# Antibody variants against the FeS assembly protein IscX

The target, bacterial IscX: MKWTDVRDIAIELVESKPDVDPLTVRFTDLQEWVMALPGFEDEQERCNEKILEAIQMMWIDERD

The starting antibody Fv: VH: QVQLQQSGPRLVRPSQTLSLTCAISGDSISAAGRYWSWIRQSPSRGLEWLGRTVPYRSGSNDYAVSVKSRITVNPDTSRNQFTLQLNSVTPEDTALYYCARRDLVIIPFGFDYWGQGTLVTVSS VL: QSALTQPASVSGSPGQSITISCTGTSSDVGRFNFFSWYQQHPDKAPKVLLYDVSKRPSGVSSRFSGSKSGNTASLTISGLQAEDQADYHCSSDGSDNTDVFGGGTKLTVL

In silico complex, binder last:
Amino acid sequence: MKWTDVRDIAIELVESKPDVDPLTVRFTDLQEWVMALPGFEDEQERCNEKILEAIQMMWIDERD
Amino acid sequence: QVQLQQSGPRLVRPSQTLSLTCAISGDSISAAGRYWSWIRQSPSRGLEWLGRTVPYRSGSNDYAVSVKSRITVNPDTSRNQFTLQLNSVTPEDTALYYCARRDLVIIPFGFDYWGQGTLVTVSS
Amino acid sequence: QSALTQPASVSGSPGQSITISCTGTSSDVGRFNFFSWYQQHPDKAPKVLLYDVSKRPSGVSSRFSGSKSGNTASLTISGLQAEDQADYHCSSDGSDNTDVFGGGTKLTVL
């Protein structure tokens, strides 16, 4: 699972972070949580704000 | 169905400001996860991304380095449209101008809807 | 000059496969991650063909496929048809939250 797999990442966040409101997340925290996901295999420097924003939006979509 | 309808003048004199409008139907300009961009095309340069506005995250505009000192992209939430302003134009700004949408949920790293294009000529 | 390099033109015969390349001019890790491809017929706006290197939007034929190796993305069109004659543009992420386009490739179907 890599940074570009934004929907798969969002699915994992719904499961691992059910108490977190995605609209309130700091992107630095989000980056750390994604990198800690089981099966995540990508480099930190491939992350950027566009990716984190897409993950956040996909996380909101998957919660609903 | 989402549609982007462009309007604006087709002839602009050098040193003046080029202004174009993109009206949105079938979507809201302030909807979460939307990026609204201007892209231009010329025979010699192909497609060139100019900049964007991200109204749902107010203050999150980004511009291409080549035009950063001259460009402004403004949302108009009340009219559900956004504008391009490009100052101090020269004949090198002659191009076919497009507006385009990005939706982070549907096509997170592409442009899924485009306006019809507006050919702008910069000439004396 | 573009940060993404495409061949100016390619050609093929009906039924054949062709590949169009798109190469980033920088080796910067974390740049050129998200390639997308656009088909543009004459006098028409571009239409998204592929995103995220290889993903097809609904309604795009499986004859269009994409891959990436390093900073080079490739668009492959199999079973070439007359209507595939068009301009093809690649796009990717640029620096400082920008987007970039390649110079475009004119495909001729002979």

The site was mostly helical. The heavy chain (HC) covered target Glu53, Ala54 and Met57, while the light chain (LC) lay against target Thr4, Glu45 and Arg46. Between them, target Lys50 paired with LC Asp99 and sat near HC Arg52 and HC Arg102.

All structures and outcomes here were computed, not measured. Numbering is sequential along each chain, and residues without an HC or LC label belong to the target.

## HC arginine 102 to aspartate and LC phenylalanine 34 to tyrosine

Applied together, HC arginine 102 to aspartate and LC phenylalanine 34 to tyrosine were predicted to be highly beneficial for binding. In CDR-H3, a like charge beside Lys50 became a salt bridge. In CDR-L1, the tyrosine kept the packing against Thr4 and Ile51 and added Arg46, hydrogen-bonding to its backbone. The pose also shifted, and the gain could not be divided between the edits. This became the working design.

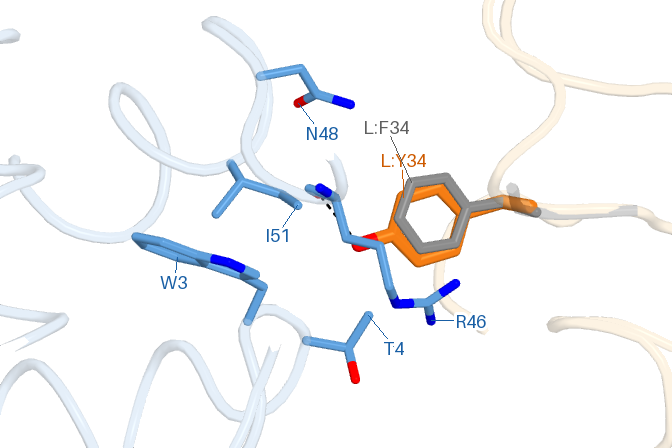
LC phenylalanine 34 (gray, overlaid on the new pose) to tyrosine (orange), with target Thr4, Arg46 and Ile51 in blue. Each close-up shows one of several predicted models, with close polar atoms joined by dashes; some don't hold up in repeat predictions, and the text doesn't count them.

## HC glycine 33 to arginine

With HC glycine 33 to arginine included, the binder was expected to fall far short of the working design. The CDR-H1 glycine had grazed Ala54 and Met58. Arginine only brushed Met58, and neighbouring HC Ala32 and HC Tyr35 lost contacts, suggesting little room for a long, charged side chain.

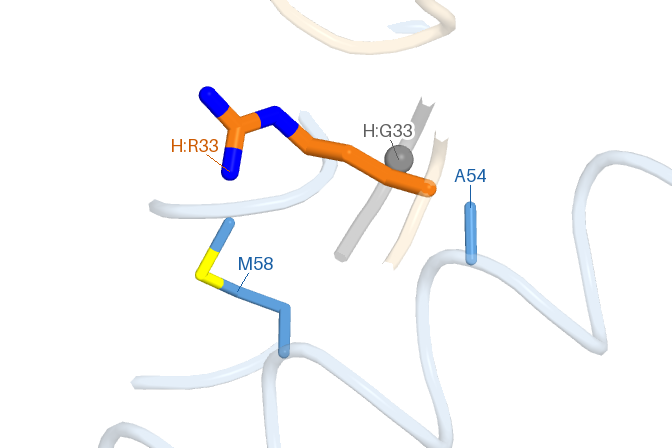
HC glycine 33 to arginine, with Ala54 and Met58.

## HC aspartate 102 to leucine

HC aspartate 102 to leucine gave what was likely a much poorer binder. Leucine is similar in size but uncharged, and it lost the Lys50 salt bridge without finding another steady partner. New polar contacts elsewhere apparently did not compensate.

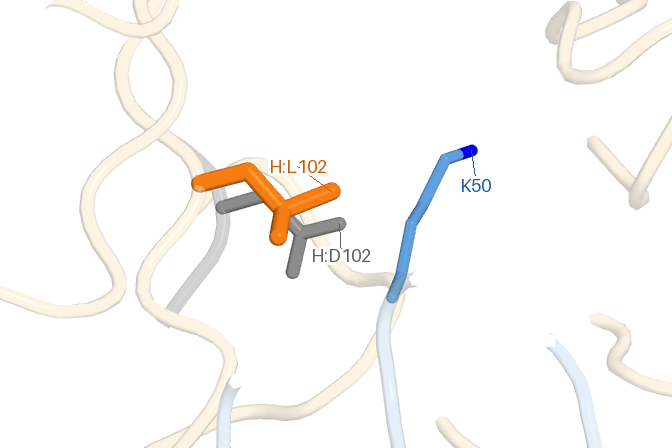
HC aspartate 102 to leucine, with Lys50.

## HC arginine 57 to tyrosine

Once HC arginine 57 was changed to tyrosine, the binder was predicted to hold the target much more tightly. This CDR-H2 arginine had rested on Phe27 and hydrogen-bonded to Gln56, whereas tyrosine lay against Glu53 and Met57. Either the new packing or the removal of arginine could have been responsible. The edit joined the working design.

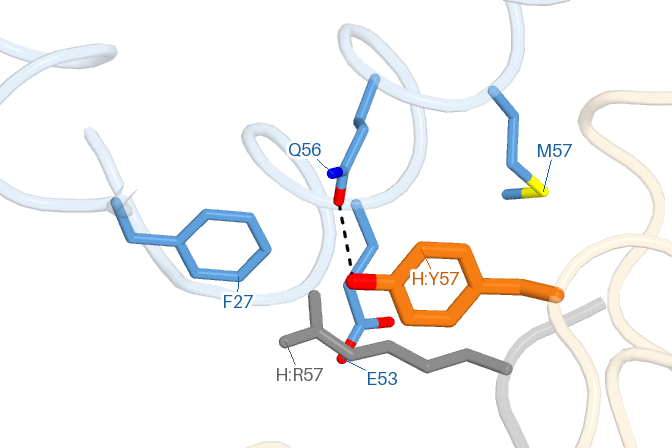
HC arginine 57 to tyrosine, with Phe27, Glu53, Gln56 and Met57.

## HC arginine 52 to aspartate and LC lysine 55 to serine

With HC arginine 52 to aspartate and LC lysine 55 to serine, the modelled grip hardly changed. HC Asp52 replaced a like charge near Lys50 with a salt bridge, but HC Asp102 lost its own, so the lysine seemingly just swapped partners. The serine gave up a glancing contact with Thr4. Neither edit was kept.

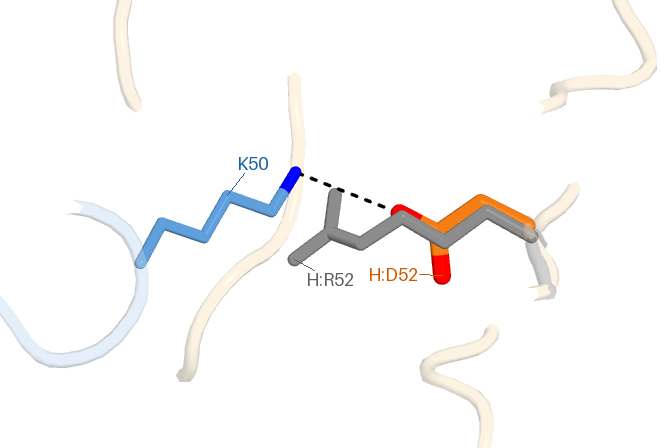
HC arginine 52 to aspartate, with Lys50.

## HC tyrosine 56 to lysine

For HC tyrosine 56 to lysine, expected binding was weaker than the working design's. The CDR-H2 ring had covered Met57 and Ile60, while lysine made no lasting contact. A flexible, charged side chain was probably a poor match for that nonpolar patch.

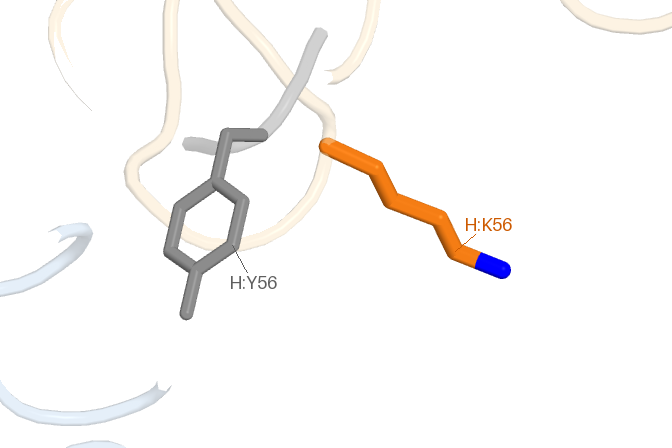
HC tyrosine 56 to lysine, with the earlier binder overlaid on the new pose.

## HC tyrosine 57 to glutamate

HC tyrosine 57 to glutamate was predicted to be about neutral. Glutamate gave up the packing on Glu53 and Met57 and only skimmed Leu23 and Ile60. Since the ring seemed dispensable, the earlier gain here may have come mainly from removing arginine. The working design kept tyrosine.

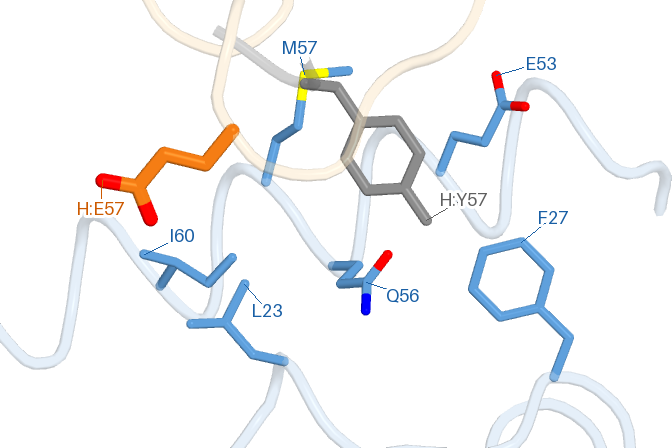
HC tyrosine 57 to glutamate, with Leu23, Glu53, Met57 and Ile60.

## LC asparagine 33 to arginine

Carrying LC asparagine 33 to arginine, the binder was expected to track the working design closely. The CDR-L1 asparagine had made backbone-mediated hydrogen bonds with Glu45 and Arg46. Arginine leaned on both residues instead, apparently an even trade, and was not retained.

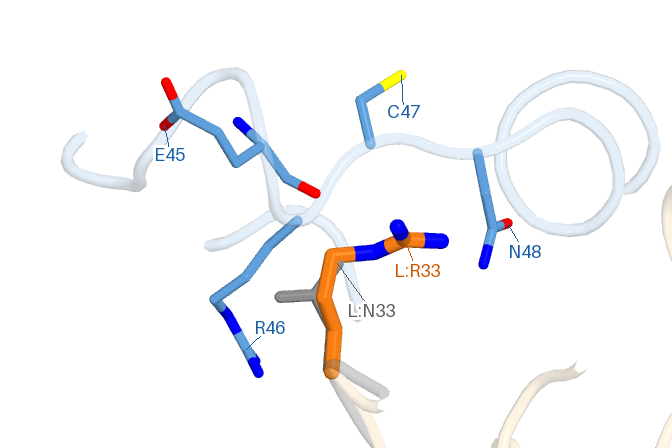
LC asparagine 33 to arginine, with Glu45, Arg46, Cys47 and Asn48.

## LC aspartate 99 to tyrosine

LC aspartate 99 to tyrosine likely made a far poorer binder. This CDR-L3 aspartate had supplied the light chain's salt bridge to Lys50, and tyrosine found no stable contact. The lysine appeared to favor a carboxylate from each chain.

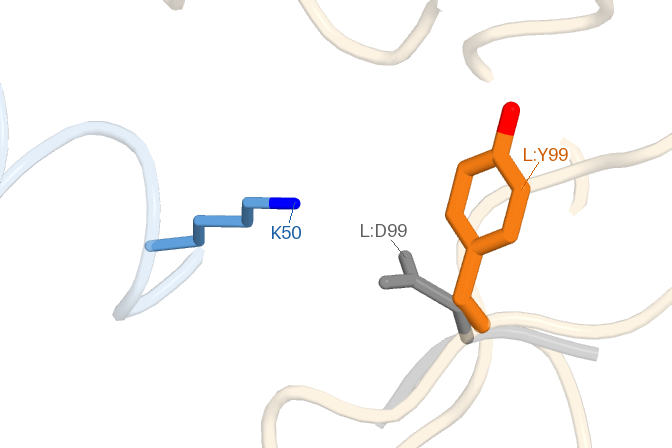
LC aspartate 99 to tyrosine, with Lys50.

## HC aspartate 102 to tyrosine

Once HC aspartate 102 was changed to tyrosine, modelled binding became much looser. The ring did lie against Lys50, but the salt bridge was gone. Together with the leucine variant, this pointed to charge as what mattered here.

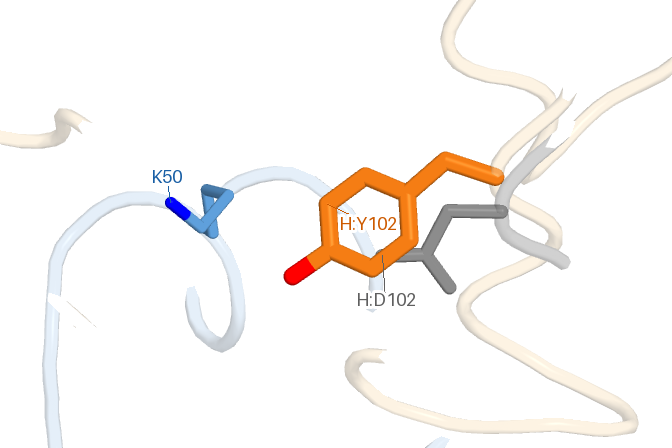
HC aspartate 102 to tyrosine, with Lys50.

## HC tyrosine 35 to arginine and LC aspartate 52 to tyrosine

With HC tyrosine 35 to arginine and LC aspartate 52 to tyrosine, the predicted grip loosened sharply. HC Tyr35 had hydrogen-bonded to Glu53 and the Lys50 backbone, and LC Asp52 had formed a salt bridge with Arg46. Adding positive charge near Lys50 and removing that bridge could both have hurt, but the complex could not be modelled reliably enough to tell.

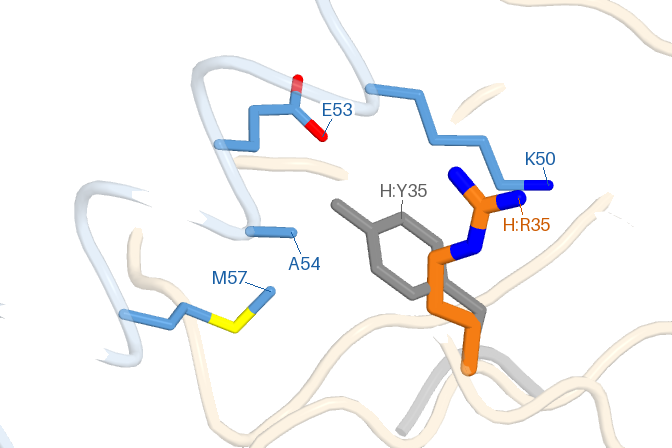
HC tyrosine 35 to arginine, overlaid on the earlier pose, with Lys50, Glu53, Ala54 and Met57.

## HC proline 108 to asparagine and LC arginine 31 to asparagine

For HC proline 108 to asparagine with LC arginine 31 to asparagine, binding was expected to be weaker. The proline's packing on Thr4 dwindled to a light touch, and the arginine's hydrogen bond to the Cys47 backbone disappeared. Either loss might have accounted for the decline.

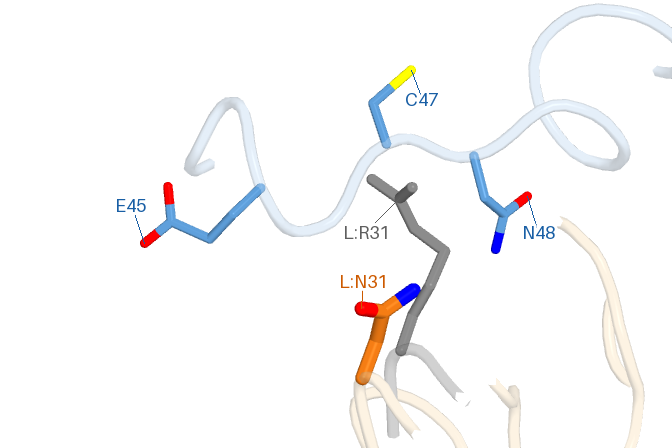
LC arginine 31 to asparagine, with Glu45, Cys47 and Asn48.

## HC valine 105 to isoleucine

HC valine 105 to isoleucine was predicted to be detrimental to binding. The CDR-H3 valine had touched both Arg7 and Met58, while isoleucine kept only Met58, perhaps because the larger side chain fitted less well. The Arg7 contact had also vanished in the neutral LC Arg33 variant, so its loss was an incomplete explanation.

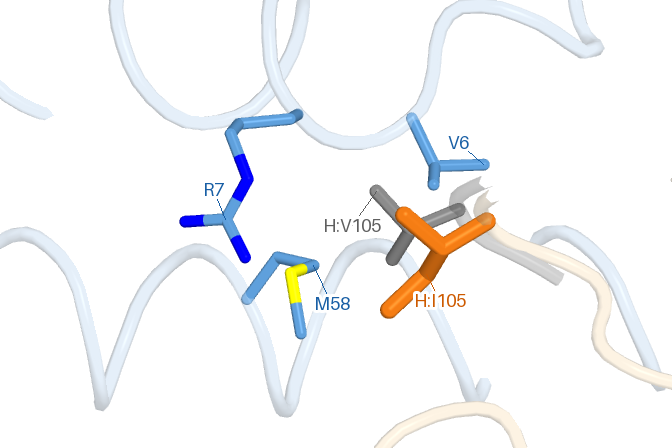
HC valine 105 to isoleucine, with Val6, Arg7 and Met58.

## LC arginine 31 to lysine

With LC arginine 31 to lysine included, the binder was expected to underperform the working design. Lysine preserved both the charge and the hydrogen bond to the Cys47 backbone, so local contacts did not explain the result. Farther away, HC Tyr35 and HC Val54 came off Met57.

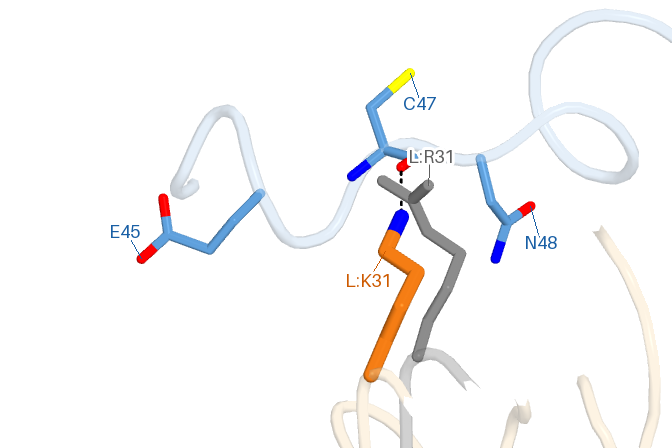
LC arginine 31 to lysine, with Glu45, Cys47 and Asn48.

## HC tyrosine 35 to glycine and LC tyrosine 34 to aspartate

HC tyrosine 35 to glycine with LC tyrosine 34 to aspartate likely produced a much poorer binder. The HC ring had lain against Lys50 and Met57, and the LC ring against Thr4, Arg46 and Ile51. Removing both probably cost too much packing, though no trustworthy pose emerged and neither edit could be blamed alone.

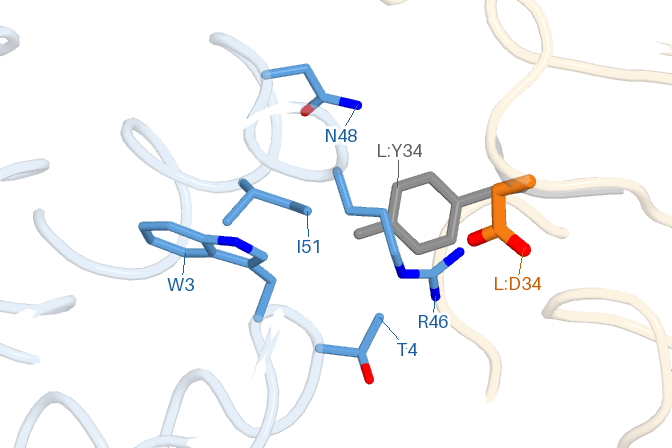
LC tyrosine 34 to aspartate, overlaid on the earlier pose, with Thr4, Arg46 and Ile51.

## HC tyrosine 35 to leucine

Once HC tyrosine 35 was changed to leucine, the binder was predicted to bind much as before. Leucine kept only the packing on Lys50, but that lysine gained a hydrogen bond from HC Ser60 and a salt bridge from HC Asp62. These may have offset the tyrosine's lost hydrogen bonds. The edit was not carried forward.

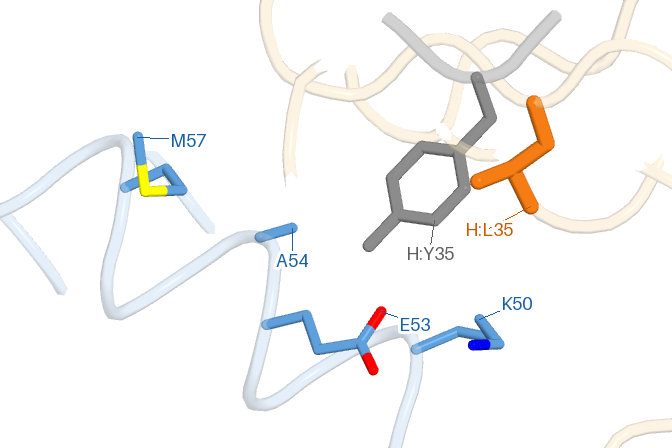
HC tyrosine 35 to leucine, with Lys50, Glu53, Ala54 and Met57.

## HC leucine 104 to methionine

With HC leucine 104 to methionine, the modelled grip tightened. Methionine kept the CDR-H3 contacts with Lys50 and Ala54 and also reached Ile51, plausibly because its longer, unbranched chain could follow the helix surface. The edit entered the working design.

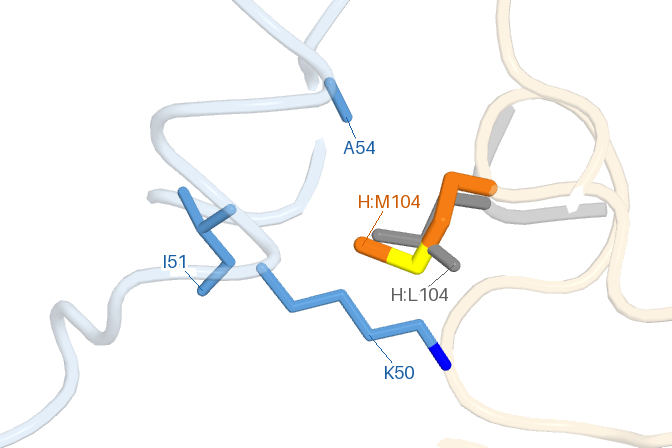
HC leucine 104 to methionine, with Lys50, Ile51 and Ala54.

## The final design and what IscX wants from a binder

The best design carried HC Tyr57, HC Asp102, HC Met104 and LC Tyr34, and was predicted to bind far better than the start.

Its sequence: VH: QVQLQQSGPRLVRPSQTLSLTCAISGDSISAAGRYWSWIRQSPSRGLEWLGRTVPYYSGSNDYAVSVKSRITVNPDTSRNQFTLQLNSVTPEDTALYYCARDDMVIIPFGFDYWGQGTLVTVSS VL: QSALTQPASVSGSPGQSITISCTGTSSDVGRFNYFSWYQQHPDKAPKVLLYDVSKRPSGVSSRFSGSKSGNTASLTISGLQAEDQADYHCSSDGSDNTDVFGGGTKLTVL

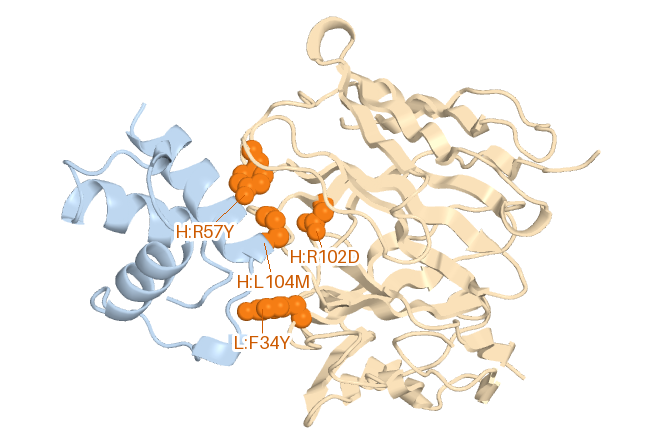
The whole final complex, with the target pale blue, the binder pale orange and side chains that differ from the start as orange spheres.

Above all, the predictions favored carboxylates at HC 102 and LC 99 to meet Lys50; another at HC 52, tried only in a paired edit, brought no evident gain. Around that centre they favored nonpolar packing: methionine at HC 104 against Ile51 and Ala54, a compact valine at HC 105, and tyrosine at HC 56 over Met57 and Ile60. Along the target backbone from Glu45 to Cys47, they preferred arginine at LC 31 and were consistent with tyrosine at LC 34, which was never changed alone.

There was more latitude at HC 35 (tyrosine or leucine), HC 57 (tyrosine or glutamate) and LC 33 (asparagine or arginine). The predictions argued against arginine at HC 33 or HC 57, lysine at HC 56, and trading either aspartate at Lys50 for an uncharged side chain.